# Designing a nanobody against tRNA 2-thiouridine synthesizing protein B

Target, tRNA 2-thiouridine synthesizing protein B from Thalassotalea (possibly a single domain): MTTLHLIRDSVLINNTITLALTNLAPDDVIVLLDDGCYNVNQDFIKEIQIKVPYTQCFAIEPHMRARSLPTTNLNLISYSDLLDLLFNHNNVITWQ

Starting nanobody, numbered sequentially rather than by an antibody scheme: EVQLVESGGGLVQAGGSLRLSCVASGISLSGDILAWYRQPPGNERDWVATILDDTTRYADSVKGRFTVSRDNAKNTLYLQMNSLEPEDTATYYCWDLLNNIWGQGTLVTVSS

Predicted starting complex, target first:
Amino acid sequence: MTTLHLIRDSVLINNTITLALTNLAPDDVIVLLDDGCYNVNQDFIKEIQIKVPYTQCFAIEPHMRARSLPTTNLNLISYSDLLDLLFNHNNVITWQ
Amino acid sequence: EVQLVESGGGLVQAGGSLRLSCVASGISLSGDILAWYRQPPGNERDWVATILDDTTRYADSVKGRFTVSRDNAKNTLYLQMNSLEPEDTATYYCWDLLNNIWGQGTLVTVSS
């Protein structure tokens, strides 16, 4: 059973992403959205990749572009892709 | 206080239409992932439709008959139900996925 983790806040605002990382199992999927997209400017990707492969780490492209964040070195997904992920996972946790 | 309140349910004849509303207070629905579920009498809650921004998804049983939409200015989620069948009889709930908040439900009864 895999969990889909939705990260809405930056580590600069609170530590909910740190809590998410302690609950991240090897087969889990993580998606950055809203202000969670700002975590791309930290060593966050390296910390996630200790626990899960790069292919399980995503960010919502419209949210990244709205924040003028770099779109390289991260798997960007559309709103449609996010809805597909939600449909295919029985466990979804929102960290905020 | 954060609340979702459904309305618009009622008794309707097969083939008819209803429009359900879900009004949010204490939170903004903009940018959120919103869904409709329904619970037929004596059964589990079933997924009906989901909307994120303008992207929508529907259960096979309602495709082509139901339309989910939202009005951010009114902080309201809608479900337009057309060509209703007796099998659509259920209590309909709106759900805010990101905040994990459910409404109290509105009953729809479709009679022949």

Every structure and outcome here is a computed prediction, and no affinity has been measured.

## Thr55 to Val

Q: A basic question: what does swapping the binder's Thr55 to Val do to predicted affinity?

A: Raises it. In CDR2, threonine rests against the target's helical Ser80 and Leu83. Valine keeps both and adds Tyr79. The two side chains are similar in shape, so trading a hydroxyl for a methyl probably suits this largely nonpolar patch. This variant becomes the running best.

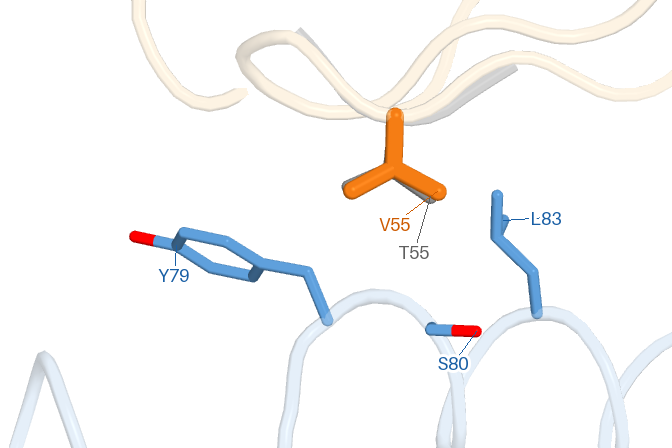
Thr55 to Val, with the old side chain gray, the new one orange and the target's Tyr79, Ser80 and Leu83 blue. In every panel, a dashed line is a polar contact in that particular model; a bond that most other predictions lack is treated as absent in the text.

## Leu98 to Ser

Q: Is the Leu98 to Ser variant predicted to bind more strongly than the running best?

A: No, far more weakly. This CDR3 leucine lies against the target's Arg8, and its backbone hydrogen-bonds to the target's Gln96. Serine only grazes those two and Thr94, and is probably too small and polar to fill the space. Elsewhere, the binder's Asp32 gains a salt bridge to Arg8, while its Thr50 loses the target's Phe87. Leucine stays.

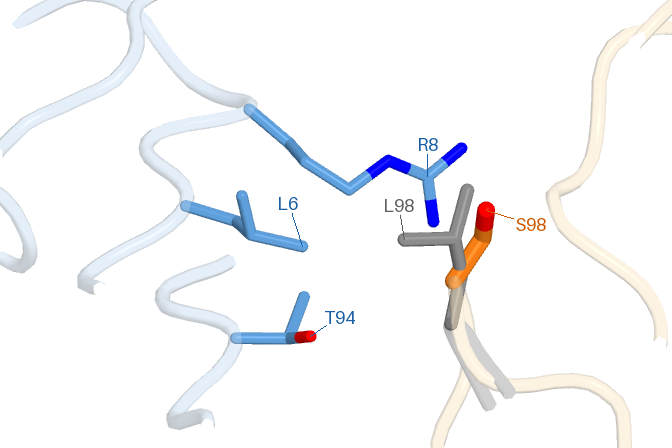
Leu98 to Ser, beside the target's Leu6, Arg8 and Thr94.

## Leu52 to Arg

Q: Could Leu52 to Arg boost predicted binding?

A: No, it likely reduces binding sharply. The CDR2 leucine nestles among the target's Tyr79, Leu82 and Leu83. With arginine, the model cannot place the binder reliably, so there are no new contacts to read. A long, charged side chain is plausibly a poor fit among these hydrophobic neighbours, and the swap is dropped.

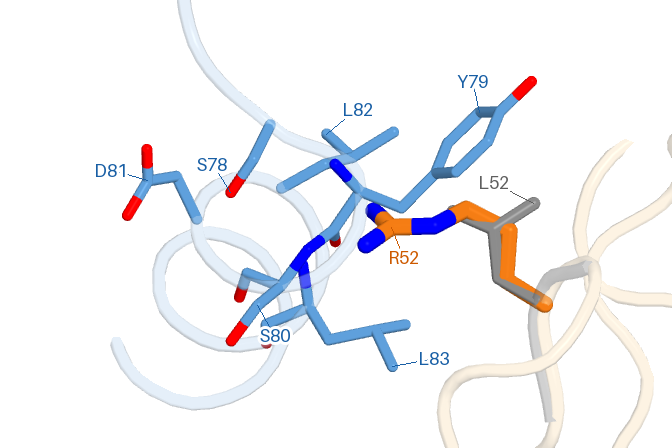
Leu52 to Arg, laid onto the earlier design's pose, with the target's Ser78 through Leu83.

## Thr50 to Val and Arg57 to Thr

Q: Quick check on Thr50 to Val with Arg57 to Thr: predicted gain, loss or wash?

A: A large loss. Both sit in CDR2, where Thr50 touches the target's Phe87. Arg57 hydrogen-bonds to the side chain and backbone of the target's Ser80, forms a salt bridge with Asp84, and leans on Leu83 and Phe87. The variant has no dependable binding geometry. Losing arginine's network is a plausible cause, but the swaps cannot be judged separately here. Neither is kept.

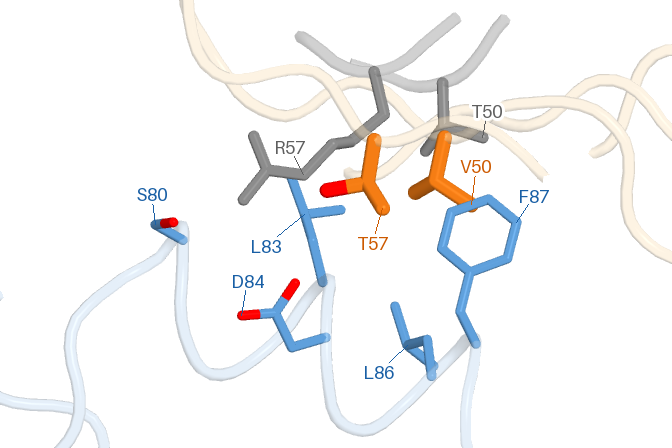
Arg57 to Thr and Thr50 to Val, with the target's Ser80, Leu83, Asp84, Leu86 and Phe87.

## Leu98 to Gln

Q: What does Leu98 to Gln do to predicted affinity?

A: Reduces it greatly. Glutamine still meets the target's Arg8 and adds Thr94, but the backbone hydrogen bond to Gln96 disappears. Again the binder's Asp32 pairs with Arg8 and its Thr50 leaves the target's Phe87. Glutamine has ample length, which suggests that nonpolar character matters here too. The running best is unchanged.

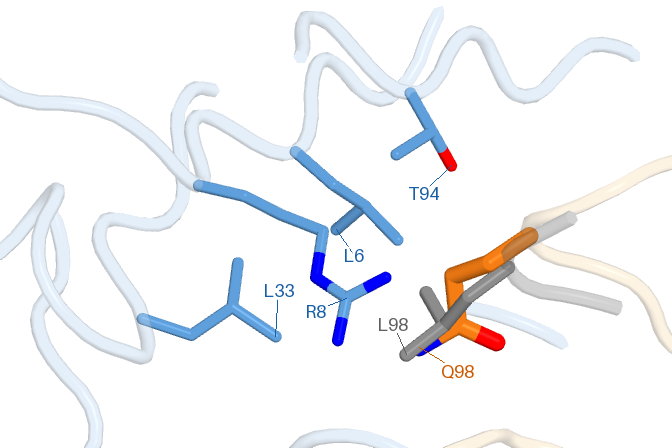
Leu98 to Gln, among the target's Leu6, Arg8, Leu33 and Thr94.

## Thr50 to Ile and Asn99 to Ser

Q: Is the variant with Thr50 to Ile and Asn99 to Ser a stronger predicted binder than the running best?

A: No, weaker. Isoleucine touches the target's Leu83, where threonine touches Phe87. In CDR3, Asn99 hydrogen-bonds to the target's Gln96, while the shorter serine finds no lasting partner. Either the shifted packing or the missing bond could be responsible, and both swaps are set aside.

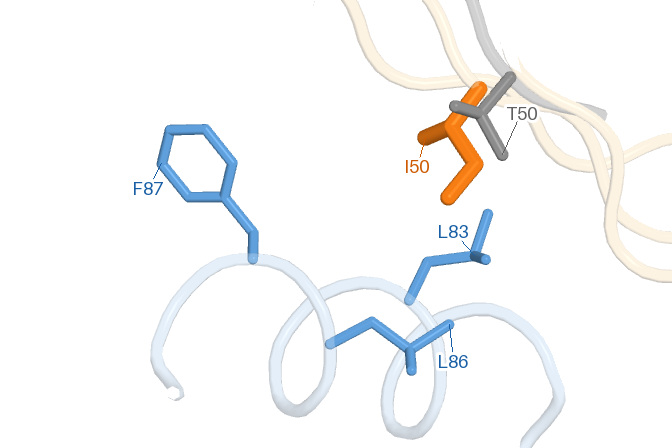
Thr50 to Ile, near the target's Leu83, Leu86 and Phe87.

## Asn100 to Asp

Q: Could Asn100 to Asp strengthen binding in the model?

A: Yes, it likely does. Neither residue holds a contact with the target from this CDR3 position, and the binder's Thr50 even loses the target's Phe87. The contacts do not explain the gain, though the added negative charge might act indirectly. Asp100 joins Val55 in the running best.

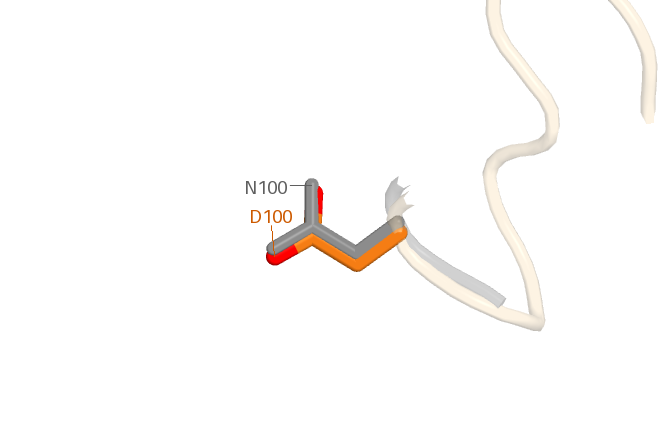
Asn100 to Asp, with no target residue close enough to draw.

## Leu98 to Gln alongside Asp100

Q: With Asp100 in place, is Leu98 to Gln a predicted gain, loss or wash?

A: A large loss. Leucine now contacts the target's Leu33 as well as Arg8. Glutamine trades Leu33 for Thr94, and the binder's Asp32 again pairs with Arg8. This time the backbone hydrogen bond to the target's Gln96 survives, so losing that bond cannot be the whole problem. A polar amide probably serves poorly beside Leu33, and leucine remains.

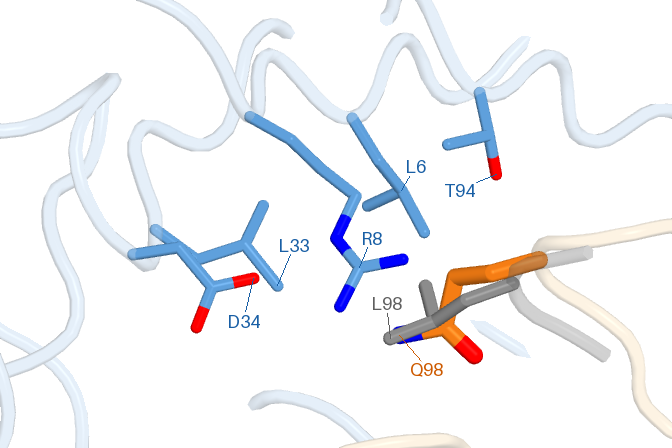
Leu98 to Gln, with the target's Leu6, Arg8, Leu33, Asp34 and Thr94.

## Leu98 to Thr

Q: What happens to predicted affinity with Leu98 to Thr?

A: It falls. Threonine keeps the target's Arg8 but loses Leu33, and its backbone bonds to Thr94 instead of Gln96. The binder's Asp32 bridges to Arg8, its Leu97 picks up the target's Val92, and its Ile33 loses the target's Leu86. The interface seems to resettle around a side chain too short to replace leucine. The swap is not kept.

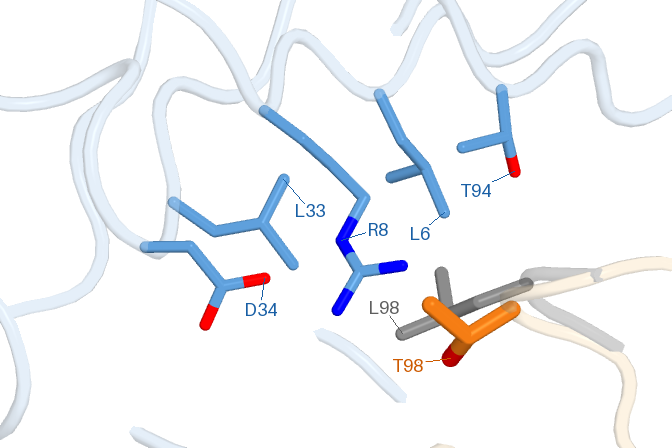
Leu98 to Thr, beside the target's Leu6, Arg8, Leu33, Asp34 and Thr94.

## Leu98 to Ser alongside Asp100

Q: Does Leu98 to Ser give a stronger predicted binder than the running best that carries Asp100?

A: No, a far weaker one. Leucine engages the target's Arg8, Leu33 and Gln96, whereas the serine variant cannot be positioned with any certainty. The result fits a need for nonpolar bulk here, and leucine stays.

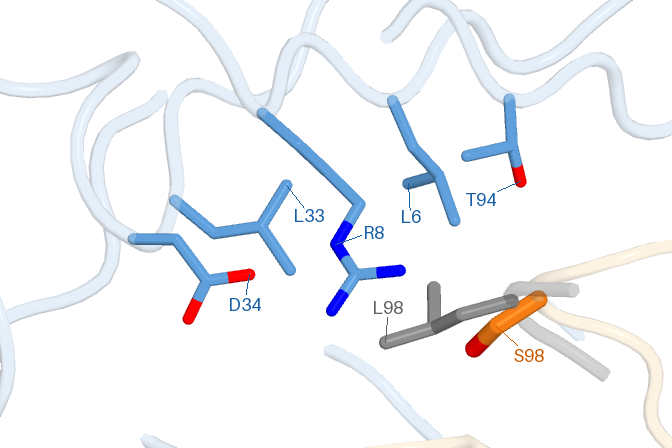
Leu98 to Ser, with the target's Leu6, Arg8, Leu33, Asp34 and Thr94.

## Val55 to Thr

Q: Could going back, Val55 to Thr, boost predicted binding?

A: No, it likely reduces binding. Threonine retains the target's Ser80 and Leu83 but gives up Tyr79. This mirrors the first swap and supports a preference for methyl over hydroxyl at this spot. Valine is retained.

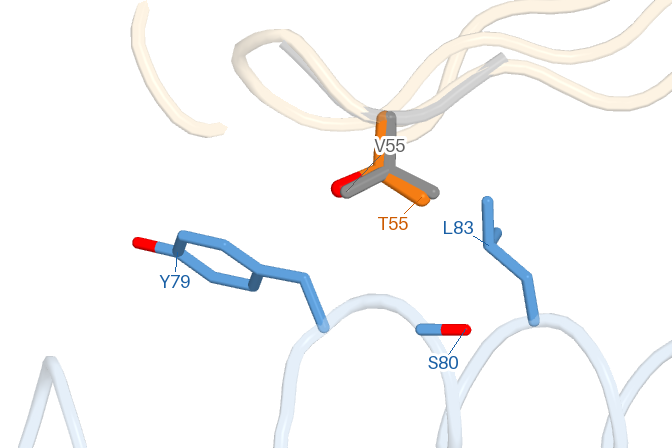
Val55 to Thr, against the target's Tyr79, Ser80 and Leu83.

## Arg57 to Tyr

Q: Quick check on Arg57 to Tyr: gain, loss or wash in the prediction?

A: A large loss. Arginine ties together the target's Ser80, Leu83 and Asp84, and with tyrosine no trustworthy arrangement emerges. Tyrosine can pack and hydrogen-bond, but it has no positive charge to offer Asp84, which may be what is missing. Arginine stays.

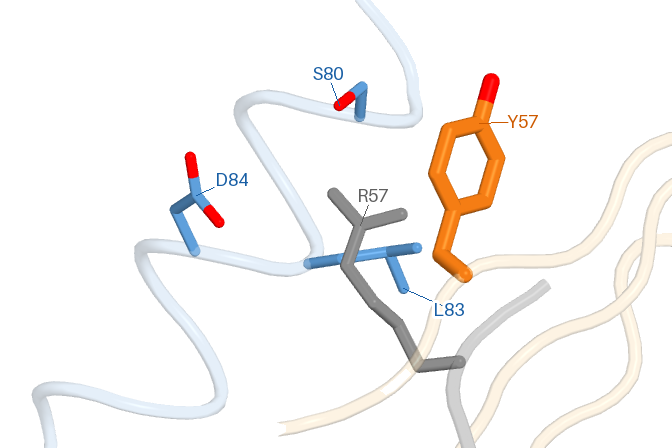
Arg57 to Tyr, facing the target's Ser80, Leu83 and Asp84.

## Arg57 to Leu

Q: How does Arg57 to Leu affect predicted affinity?

A: It drops steeply, and the binder's placement is again uncertain. Leucine might imitate arginine's nonpolar contact with the target's Leu83, but its side chain can neither hydrogen-bond to Ser80 nor pair with Asp84. Those polar links appear important, and the running best stands.

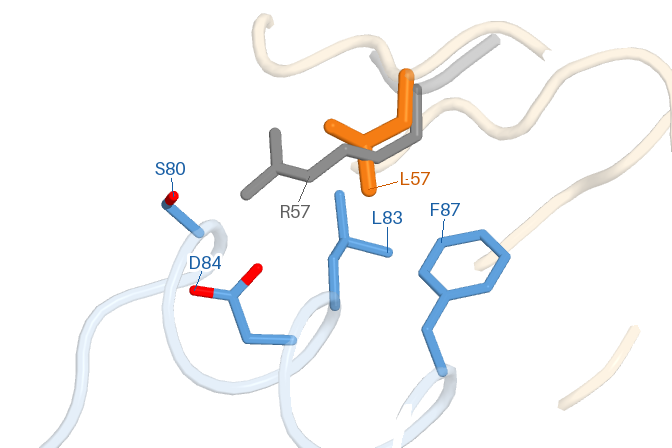
Arg57 to Leu, with the target's Ser80, Leu83, Asp84 and Phe87.

## Asp53 to Glu and Leu98 to Phe

Q: Is the variant with Asp53 to Glu and Leu98 to Phe predicted to bind more strongly than the running best?

A: Yes, more strongly. In CDR2, glutamate rests on the target's Tyr79, as aspartate does. Phenylalanine keeps leucine's contacts with the target's Arg8 and Leu33 and the backbone bond to Gln96, and extends to Leu6 and Thr94 on the strands.

A broad ring covering more of this surface is an appealing explanation, but neither swap is tested alone. The binder's Asp32 also bridges to Arg8, as it does in several weaker predicted binders, so that bridge is no guide to the outcome. Both swaps enter the running best.

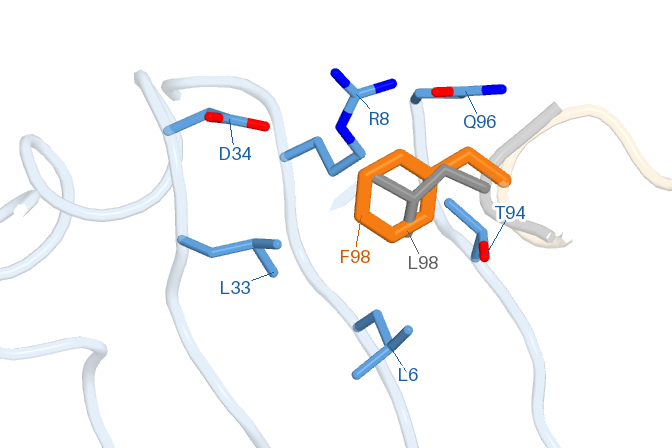
Leu98 to Phe, among the target's Leu6, Arg8, Leu33, Asp34, Thr94 and Gln96.

## Ser28 to Thr

Q: Could Ser28 to Thr improve predicted binding?

A: No, binding likely stays about level. Neither side chain makes a persistent contact with the target from this CDR1 position, so the extra methyl presumably has little to act on. The running best keeps serine.

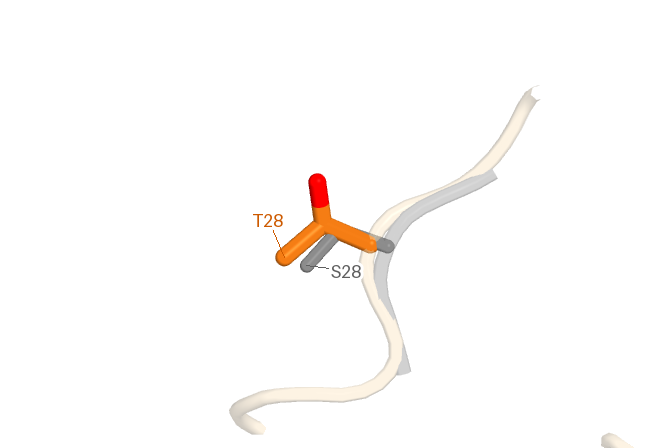
Ser28 to Thr, with no target residue near enough to show.

## Arg57 to Leu alongside Glu53 and Phe98

Q: With Glu53 and Phe98 present, is Arg57 to Leu a predicted gain, loss or wash?

A: A loss, though milder than before. This time the model places the binder, with leucine against the target's Leu83 and Phe87. The hydrogen bonds to Ser80 and the salt bridge to Asp84 are gone. The improved background may cushion the change, but packing alone apparently cannot replace them. Arginine remains.

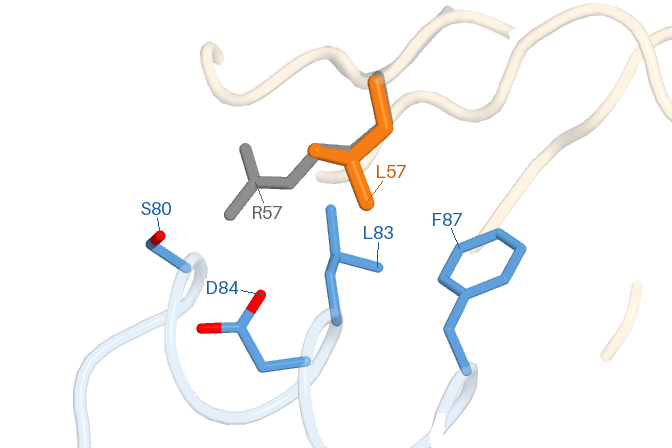
Arg57 to Leu, beside the target's Ser80, Leu83, Asp84 and Phe87.

## Asp32 to Leu

Q: What does Asp32 to Leu do to predicted affinity?

A: Raises it. The CDR1 aspartate forms a salt bridge with the target's Arg8, while leucine merely brushes that residue, so the contacts do not account for the gain. One possibility is that stripping water from the aspartate costs more than the bridge returns. Leu32 is carried into the running best.

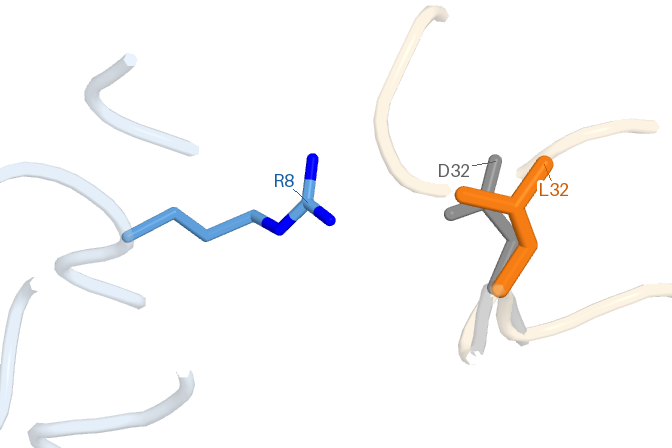
Asp32 to Leu, next to the target's Arg8.

## Leu52 to Ile and Glu53 to Phe

Q: Is the variant with Leu52 to Ile and Glu53 to Phe a stronger predicted binder than the running best?

A: No, weaker. Isoleucine keeps the target's Tyr79 and Leu83 but misses Leu82, perhaps because it branches closer to the backbone. Phenylalanine meets only Tyr79, just as glutamate does. The lost contact is a reasonable suspect, though either swap could be at fault. Neither is adopted.

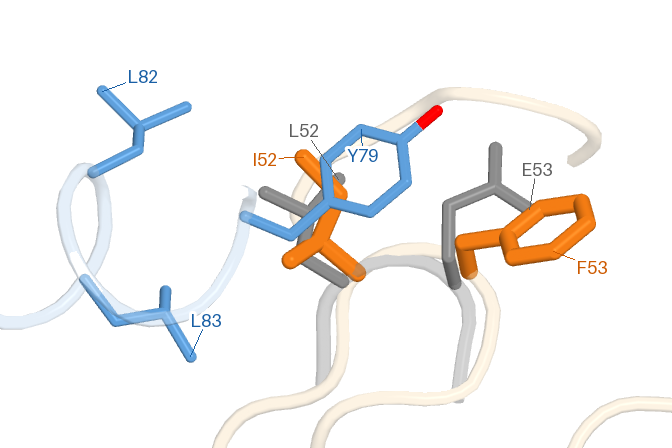
Leu52 to Ile and Glu53 to Phe, with the target's Tyr79, Leu82 and Leu83.

## The overall best design

The best design carries Asp32 to Leu, Asp53 to Glu, Thr55 to Val, Leu98 to Phe and Asn100 to Asp. It is predicted to bind far better than the starting nanobody, with a confidently modelled interface.

Final sequence: EVQLVESGGGLVQAGGSLRLSCVASGISLSGLILAWYRQPPGNERDWVATILEDVTRYADSVKGRFTVSRDNAKNTLYLQMNSLEPEDTATYYCWDLFNDIWGQGTLVTVSS

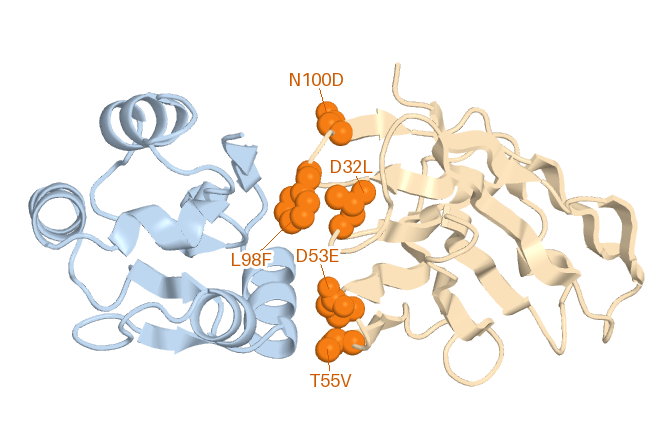
The final complex, with the target pale blue, the binder pale orange and the side chains that differ from the start as orange spheres.

## What this target wants from a binder

Along the target's helical face, the predictions favor nonpolar packing with one charged anchor. Binder position 52 does best as leucine, reaching the target's Tyr79, Leu82 and Leu83. Position 55 prefers valine to threonine beside the target's Ser80 and Leu83, although its Tyr79 contact is absent from the final model. Position 57 favors arginine, which bonds to the target's Ser80 and Asp84. The binder's Ile33 and Leu97 cover the target's Leu86, and its framework Trp47 and Thr50 meet Phe87, but none of these four is tested alone.

At the target's strands and nearby loops, the predictions favor a large hydrophobic residue at binder position 98. The best design has phenylalanine there, introduced together with Glu53, spanning the target's Leu6, Arg8, Leu33 and Thr94. Its backbone and the neighbouring Asn99 both hydrogen-bond to the target's Gln96. The binder's Leu32 and Asp100 are also favored, for reasons the contacts leave open.

The predictions argue against small or polar side chains at binder position 98, arginine at 52, and giving up the arginine at 57. They also caution against valuing every salt bridge alike: the one to the target's Asp84 appears worth protecting, while the one to its Arg8 can be given up for a predicted gain.